Student: The target is a PPOX class F420-dependent oxidoreductase from Actinomycetota.

Target sequence: MTTLSDEQAQLFLGKNFGTVATVRSDGSPHLTVLWLDWDGQNVVLNTAYGRAKPRHLQRDPRVTVTVFPPEDPYRYVSVSGTAELIDEGAAEHIHKLGKKYRGWDEYPLEPGERRVIIKVHAERIDAHGFSR

Starting minibinder: SEKEKRAAVAETVQEYILALMDAARKGDKEAFNKTLDEAEAFIKENRKYIFEPIIFQVEIVKNSFKEKMSDHR

Modelled complex:
Amino acid sequence: MTTLSDEQAQLFLGKNFGTVATVRSDGSPHLTVLWLDWDGQNVVLNTAYGRAKPRHLQRDPRVTVTVFPPEDPYRYVSVSGTAELIDEGAAEHIHKLGKKYRGWDEYPLEPGERRVIIKVHAERIDAHGFSR
Amino acid sequence: SEKEKRAAVAETVQEYILALMDAARKGDKEAFNKTLDEAEAFIKENRKYIFEPIIFQVEIVKNSFKEKMSDHR
């Protein structure tokens, strides 16, 4: 099973931002910046239906996520794999992330907004600047 | 120390990224552009303490907002 070491996972648990690549319908890459999480097994992201990432991932589940500390980007982790979209618990999860990154008690959901969890099933990990 | 200064400057850039993301979420063009101007000025003034990858994250957020606004036409 491909997974992160504890030291690598700390980059995802911290308040670092992720750079996320998804695949457009024409095969070109689409890059966005997202908040990150780690559930002890997988990288976990959160977005909302009606946006580009769920649309791309429903067609082509390939995803790559890269994280680095902004003061030392040579120490980085890149996780590539396939995304699983999960509806259940997604609102609770974005509240957790809003508290982590912004200190919010509640994430300011818009009327009708449907959050979705992106769970990344890792197939490849590229990391630099970590001990074994 | 220089390490502490780089960390403090990086934290400030991340605060700008958070503010840009919030303005983009709200669709607030005026707030987004004002924050972007401030972020770019800060980056220019502190350039020697800022690594390229965090500057690219600002560019990614900038381009994501432009694409969002264009895709709604």
């Amino acid at each position: 099973m491909t997974t992160l070491s504890d030291e690598q996972a700390q980059l995802f648990l911290g308040k670092n931002f992720g750079t996320v690549a998804t695949v457009r319908s024409d095969g070109s890459p689409h890059l966005t910046v997202l908040w990150l999480d780690w559930d002890g097994q997988n990288v976990v992201l959160n977005t909302a239906y009606g946006r580009a990432k769920p649309r791309h991932l429903q067609r082509d589940p390939r995803v790559t996520v890269t994280v680095f500390p902004p003061e030392d980007p040579y120490r980085y982790v890149s996780v590539s794999g396939t995304a699983e979209l999960i509806d259940e618990g997604a609102a609770e999860h974005i509240h957790k992330l809003g508290k982590k990154y912004r200190g919010w008690d509640e994430y300011p959901l818009e009327p009708g907004e449907r959050r979705v969890i992106i769970k990344v099933h890792a197939e490849r990990i590229d990391a630099h600047g970590f001990s074994r | 120390s220089e390490k502490e200064k780089r960390a403090a400057v990086a934290e400030t850039v991340q605060e700008y990224i958070l503010a840009l993301m919030d303005a983009a979420r709200k669709g607030d063009k005026e707030a987004f552009n004002k924050t972007l101007d401030e972020a770019e000025a800060f980056i220019k003034e502190n350039r020697k303490y800022i690594f390229e990858p965090i500057i690219f994250q600002v560019e990614i957020v900038k381009n994501s907002f432009k694409e969002k606004m264009s895709d709604h036409r």

All structures and outcomes here are predictions, and real binding may differ.

The first mutant swaps binder Leu18 to Ala and Glu67 to Ile. Leu18 rests against target Phe17, Trp35 and Arg102, while Glu67 forms a salt bridge with target Arg24. How does it rank against the starting design, our template?

Tutor: Below it in predicted binding. Ala18 reaches only Arg102, and Ile67 makes no lasting contact. Alanine is probably too short to cover the two aromatic rings, though either swap could contribute.

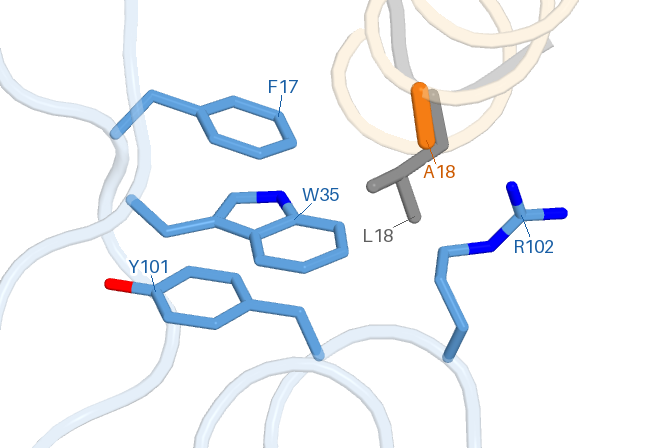
Leu18 to Ala near target Phe17, Trp35, Tyr101 and Arg102, with the old side chain gray, the new one orange and the target's residues blue. These views use one predicted model apiece and draw its polar contacts as dashes; the text goes by what most predictions agree on, which may be fewer bonds.

Student: What is the impact of Ile17 to Arg with Phe51 to Ser? Binder Ile17 touches target Phe17, and Phe51 lies against target Glu71, Pro73 and Tyr74.

Tutor: Predicted binding strength falls sharply. No reliable binding arrangement emerges, so the new contacts are unknown. Both swaps trade nonpolar surface for polar groups, which plausibly undermines the packing.

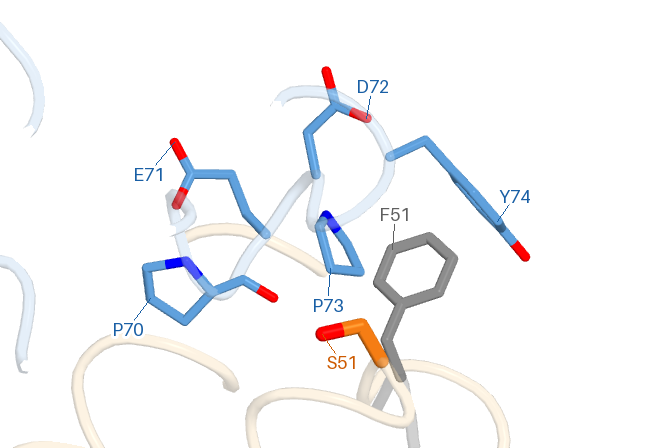
Phe51 to Ser, overlaid on the template's pose, beside target Pro70 through Tyr74.

Student: Do Arg25 to Glu and Glu67 to Lys improve binding? Arg25 meets target Tyr107 and Pro108 and pairs with Glu110; Glu67 pairs with target Arg24.

Tutor: No, the mutant is expected to bind far worse. Glu25 finds salt bridges with target Arg51 and Arg115 and a hydrogen bond to Tyr107, but sits near negative Glu113. Lys67 has no stable partner. The new bridges may not repay the repulsion and lost pairings.

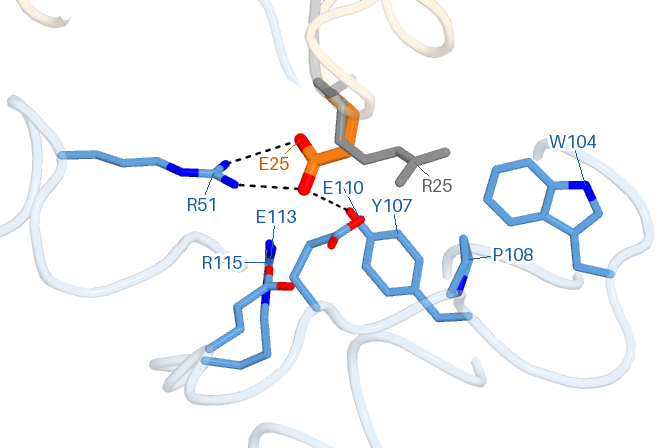
Arg25 to Glu among target Arg51, Tyr107, Glu110, Glu113 and Arg115.

Student: Where does Ile17 to Met with Gln57 to Trp rank? Ile17 contacts target Phe17; Gln57 hydrogen-bonds to target Thr19 and lies against Val33 and Phe68.

Tutor: Far below the template, by prediction. Met17 keeps its contact, while Trp57 moves to target Phe17, Phe68 and Pro70, abandoning Thr19. Binder Ala7 and Ala10 also leave target Glu71, so the bulky ring may be shifting the fit.

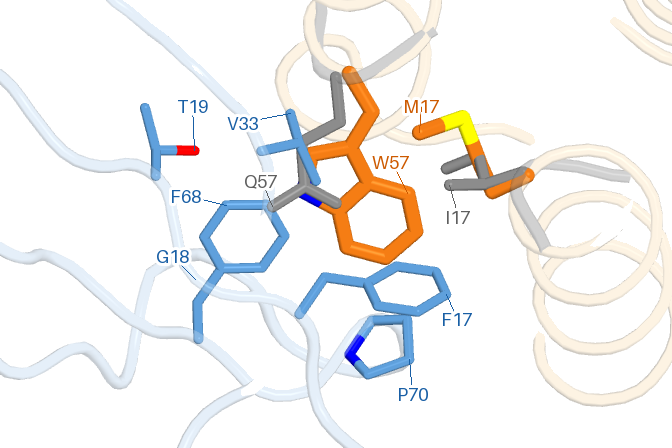
Gln57 to Trp and Ile17 to Met around target Phe17, Thr19, Val33, Phe68 and Pro70.

Student: What about Arg25 to His and Glu67 to Ala, at the residues bridging to target Glu110 and Arg24?

Tutor: Computed binding strength is about unchanged, so the template stays. His25 packs against and hydrogen-bonds to target Tyr107 and Glu113; Ala67 holds nothing steadily. Neither original bridge seems essential, perhaps because histidine's contacts compensate.

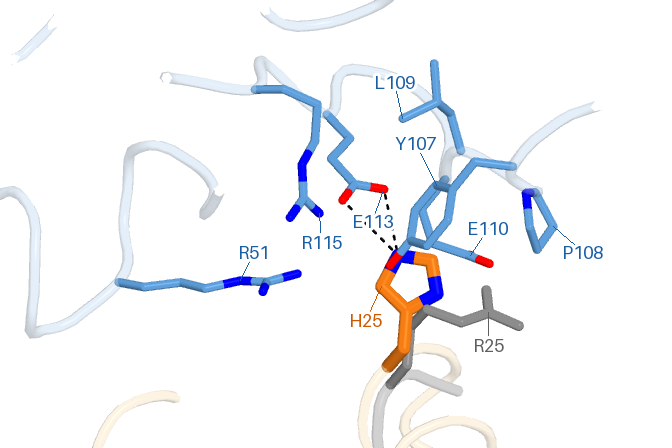
Arg25 to His near target Tyr107, Pro108, Glu110 and Glu113.

Student: Does binding improve with Gln57 to Asp and Glu67 to Asp? Gln57 engages target Thr19, Val33 and Phe68, and Glu67 engages Arg24.

Tutor: No, it is predicted to weaken. Asp57 keeps Thr19 and Val33 but loses Phe68, and Asp67 merely grazes target His30. Both side chains are a carbon shorter, so reach is a likely problem.

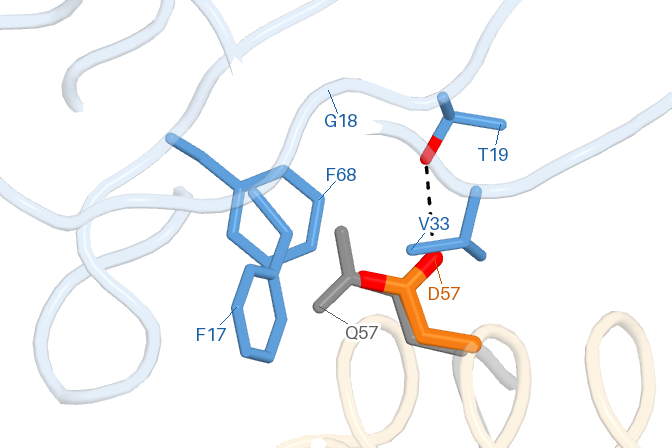
Gln57 to Asp beside target Thr19, Val33 and Phe68.

Student: How does Asp22 to Leu with Ile60 to Phe compare? Asp22 just brushes target Arg102 and Trp104, while Ile60 sits on the target strand at Leu31, Thr32 and Val33.

Tutor: It ranks far lower in the predictions. Leu22 finds no regular partner, Phe60 shifts to target Thr19 and Leu31, and binder Leu18 loses target Phe17. The ring may be too large there, though removing Asp22's charge could matter too.

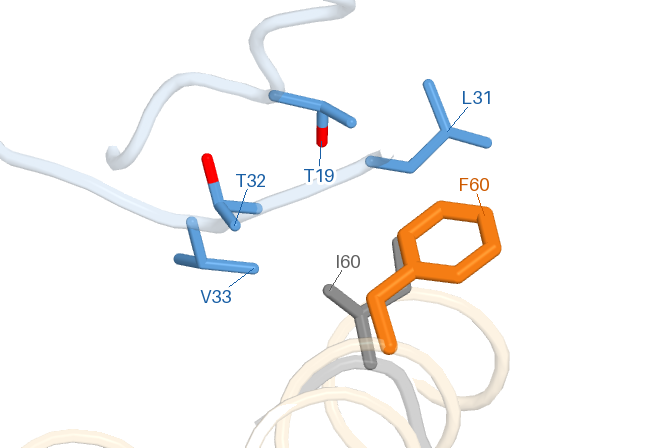
Ile60 to Phe over target Thr19, Leu31, Thr32 and Val33.

Student: What do Asp22 to Pro and Ser64 to Tyr do? Asp22 lightly touches target Arg102 and Trp104, and Ser64 skims target Leu31 and Thr32.

Tutor: Modelled binding strength drops steeply. Tyr64 reaches target His30, but Pro22 makes no steady contact, and binder Ala7, Ala10 and Met21 lose contacts. Proline cannot donate a backbone hydrogen bond, so it may distort this first helix.

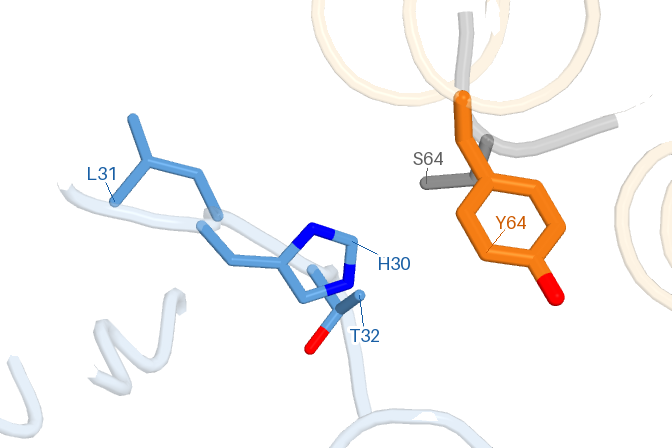
Ser64 to Tyr near target His30, Leu31 and Thr32.

Student: Do Met21 to Gln and Ile54 to Val help? Met21 leans on target Trp35, and Ile54 on target Pro70.

Tutor: Yes, predicted binding goes up, and this mutant becomes the template. Gln21 hydrogen-bonds to the backbone of target Val33, while Val54 retains Pro70. An amide can satisfy an exposed backbone group as methionine cannot, which may help, but the two swaps' effects can't be separated.

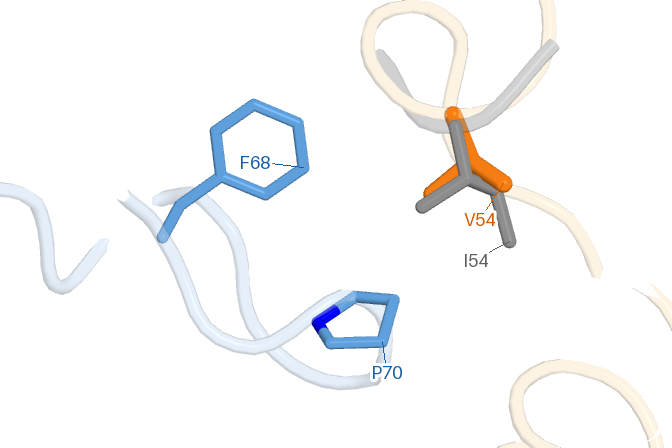
Ile54 to Val beside target Phe68 and Pro70.

Student: Against that template, where does Phe51 to His with Glu67 to Pro stand? Phe51 covers target Glu71, Pro73 and Tyr74, and Glu67 pairs with Arg24.

Tutor: Below it, as modelled. His51 keeps Glu71 and Pro73 and adds a hydrogen bond to Glu71's backbone, but loses Tyr74. Pro67 has no lasting partner. Reduced aromatic packing or another proline in a helix could be responsible.

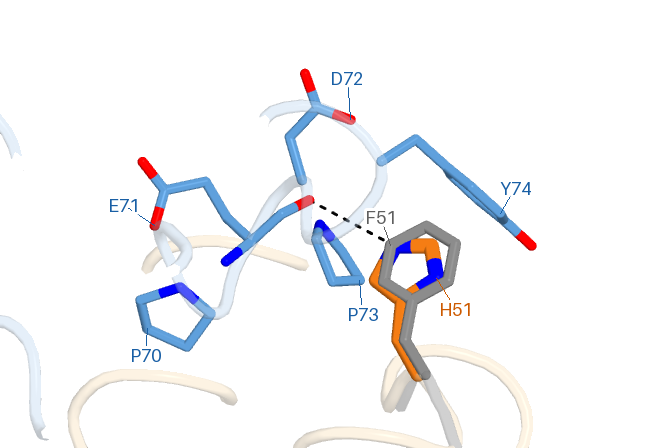
Phe51 to His beside target Pro70 through Tyr74.

Student: What is the effect of Asp22 to Tyr and Val54 to Met? In this template Asp22 forms a salt bridge with target Arg102, and Val54 touches target Pro70.

Tutor: A large decrease in expected binding strength. Tyr22 loses the bridge, and although Met54 keeps Pro70, binder Gln14 loses it and Phe51 leaves target Tyr74. Binder Arg25 also nears positive target Arg51. The larger side chains may be displacing the binder.

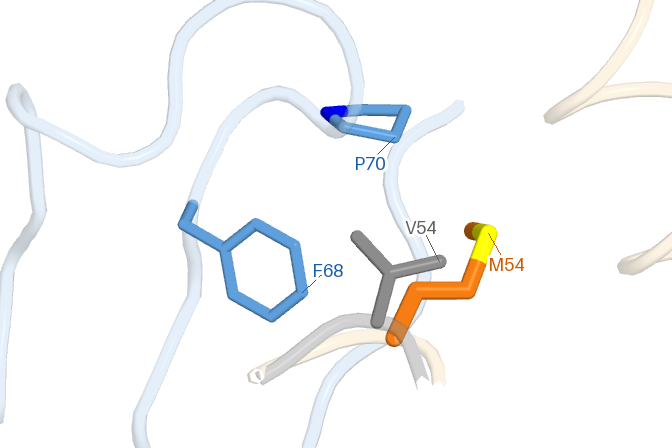
Val54 to Met beside target Phe68 and Pro70.

Student: Is binding better with Pro53 to Asp and Ile60 to Val? Pro53 nestles against target Phe68 and Pro73, and Ile60 against Leu31, Thr32 and Val33.

Tutor: No, it is predicted to be much worse. Asp53 hardly reaches Phe68, and Val60 loses steady contact with the strand. A charge probably suits that nonpolar patch poorly, and valine may be too short.

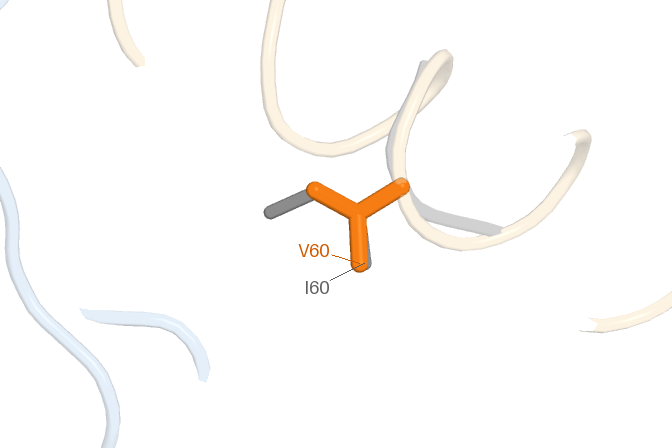
Ile60 to Val, with the old binder overlaid on the new pose and no target residue near enough to draw.

Student: How does Arg6 to Ala with Phe56 to Arg rank? Arg6 grazes target Glu71, and Phe56 rests on target Leu31.

Tutor: Below the template in computed binding. Ala6 still grazes Glu71, while Arg56 makes no consistent contact. Losing the hydrophobic cover on Leu31 looks the likelier cause.

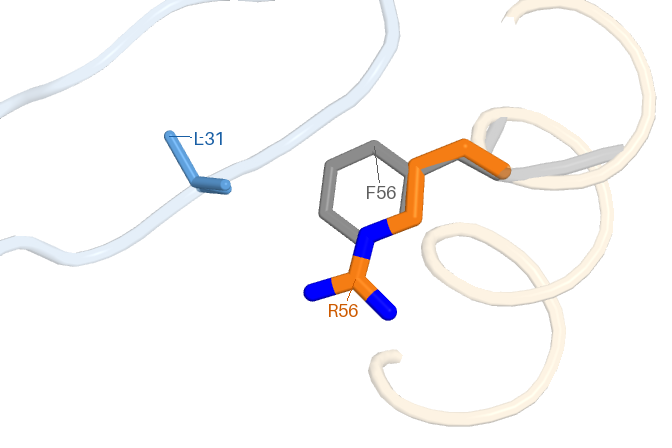
Phe56 to Arg next to target Leu31.

Student: What is the impact of Ile50 to Val and Ile60 to Leu? Ile50 sits in a loop without steady target contact; Ile60 touches target Leu31, Thr32 and Val33.

Tutor: Predicted binding strength increases, making this the new template. Val50 stays out of contact, and Leu60 keeps Leu31 and Val33. Binder Gln21 switches its hydrogen bond to target Trp35, and Arg25 gains packing on Tyr107. Leucine's different branching may seat the helix better, though Val50 could act indirectly.

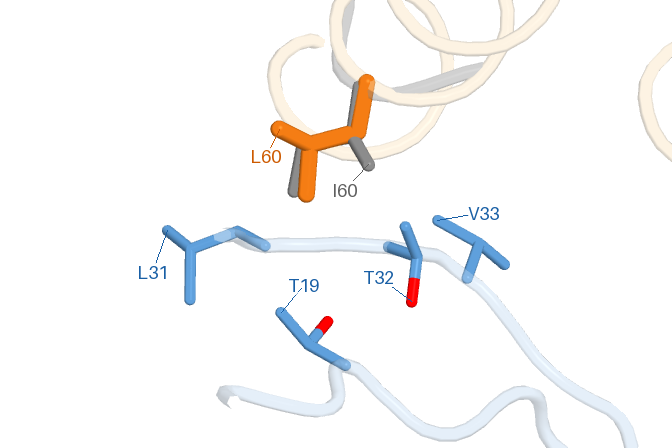
Ile60 to Leu over target Thr19, Leu31, Thr32 and Val33.

Student: Do Arg6 to Tyr and Gln57 to Ile strengthen binding? Arg6 brushes target Glu71, and Gln57 bonds to target Thr19 between Val33 and Phe68.

Tutor: No, the prediction is far weaker binding. Tyr6 remains marginal. Ile57 preserves the packing on Val33 and Phe68 but cannot hydrogen-bond to Thr19, suggesting that this site wants a polar tip.

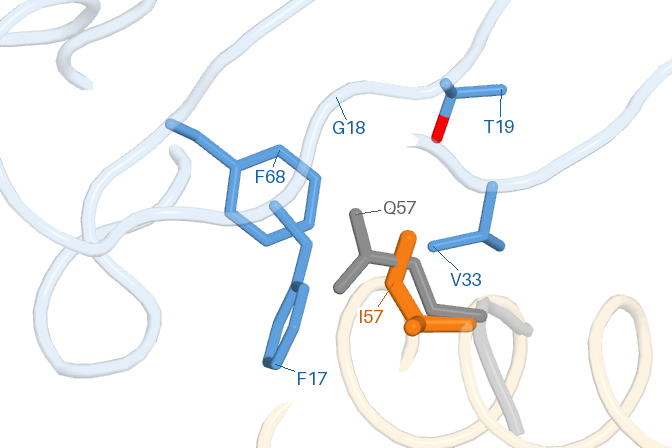
Gln57 to Ile beside target Thr19, Val33 and Phe68.

Student: Where does Phe51 to Leu with Gln57 to Met land? Phe51 meets target Glu71, Pro73 and Tyr74; Gln57 meets Thr19, Val33 and Phe68.

Tutor: Far below the template in modelled binding. Leu51 keeps only Pro73. Met57 packs against target Phe17, Val33 and Phe68 but lacks the Thr19 bond. Both losses may count: Asp57 kept that bond with less packing, and its mutant fell less than those with Trp, Ile or Met here.

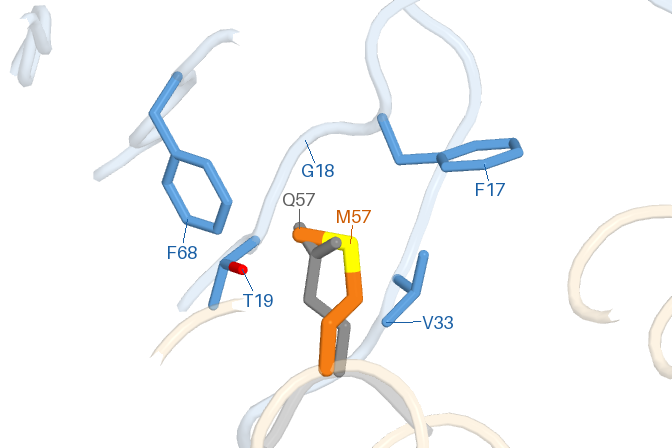
Gln57 to Met among target Phe17, Thr19, Val33 and Phe68.

Student: What happens with Asp22 to Glu and Leu60 back to Ile? Asp22 pairs with target Arg102, and Leu60 lies on target Leu31 and Val33.

Tutor: Expected binding strength decreases greatly. Glu22 keeps the bridge and Ile60 regains target Thr32, while binder Gln21 returns from Trp35 to the Val33 backbone and Arg25 loses packing on Tyr107. That fits a preference for Leu60, but these contacts don't explain so large a drop, and Glu22's extra length may contribute.

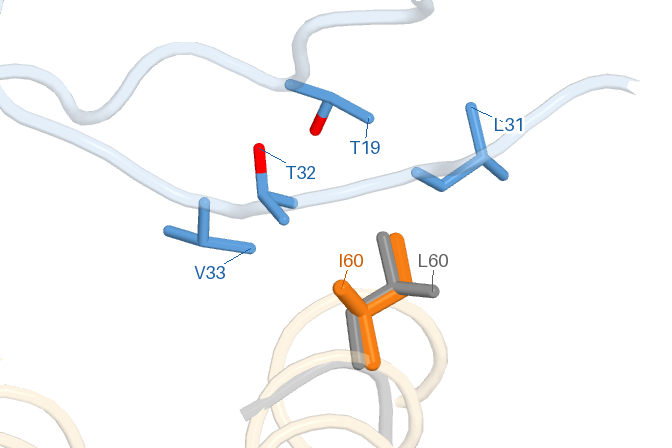
Leu60 to Ile over target Thr19, Leu31, Thr32 and Val33.

Student: Do Lys29 to Glu and Asn63 to Lys improve binding? Neither original residue touches the target consistently.

Tutor: No, predicted binding stays about the same, and the template is kept. Glu29 remains out of contact. Lys63 comes near positive target Arg24, apparently at little cost, perhaps because a flexible lysine can turn toward water.

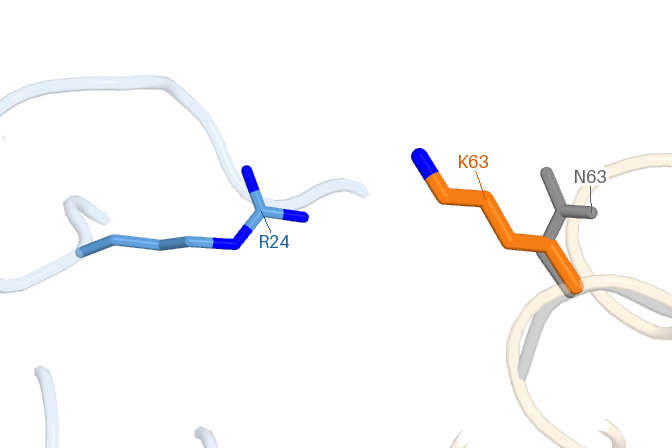
Asn63 to Lys near target Arg24.

Student: Which design is best overall?

Tutor: The template carrying Met21 to Gln, Ile54 to Val, Ile50 to Val and Ile60 to Leu. It is predicted to bind far better than the start, with a confidently modelled interface.

Its sequence is: SEKEKRAAVAETVQEYILALQDAARKGDKEAFNKTLDEAEAFIKENRKYVFEPVIFQVELVKNSFKEKMSDHR

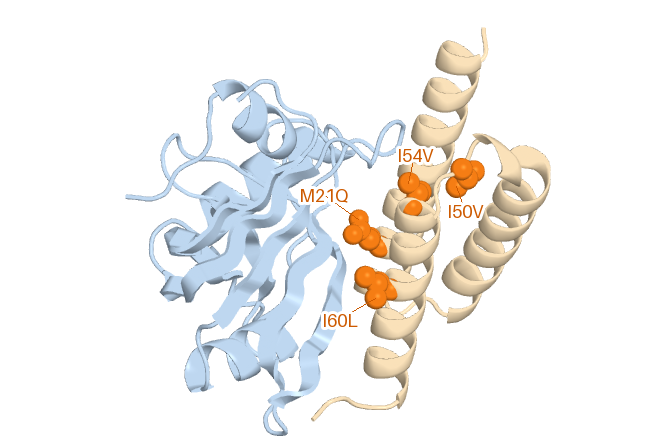
The whole final complex, with the target pale blue, the binder pale orange and side chains that differ from the start as orange spheres.

Student: What does this target want from a binder?

Tutor: The predictions favor well-fitted nonpolar packing with a few precise polar contacts, though paired swaps make each preference an inference. On the binder's first helix, Ile17 and Leu18 cover target Phe17, with Leu18 also reaching Trp35, Tyr101 and Arg102. Gln21 offers a hydrogen bond to Trp35, and a short acidic Asp22 pairs with Arg102.

In the binder's loop and third helix, they favor aromatic Phe51 against target Pro73 and Tyr74, and compact Pro53 and Val54 against Phe68 and Pro70. Phe56, Leu60 and Val61 supply hydrophobic cover for the target's Leu31 to Val33 strand. Gln57 appears to need both its length and its polar tip for target Thr19. The salt bridges from binder Arg25 and Glu67 look more negotiable.

The predictions argue against reversing those two charges together, adding prolines within helices, putting charges on the nonpolar patches, or placing bulky rings at binder positions 57 and 60.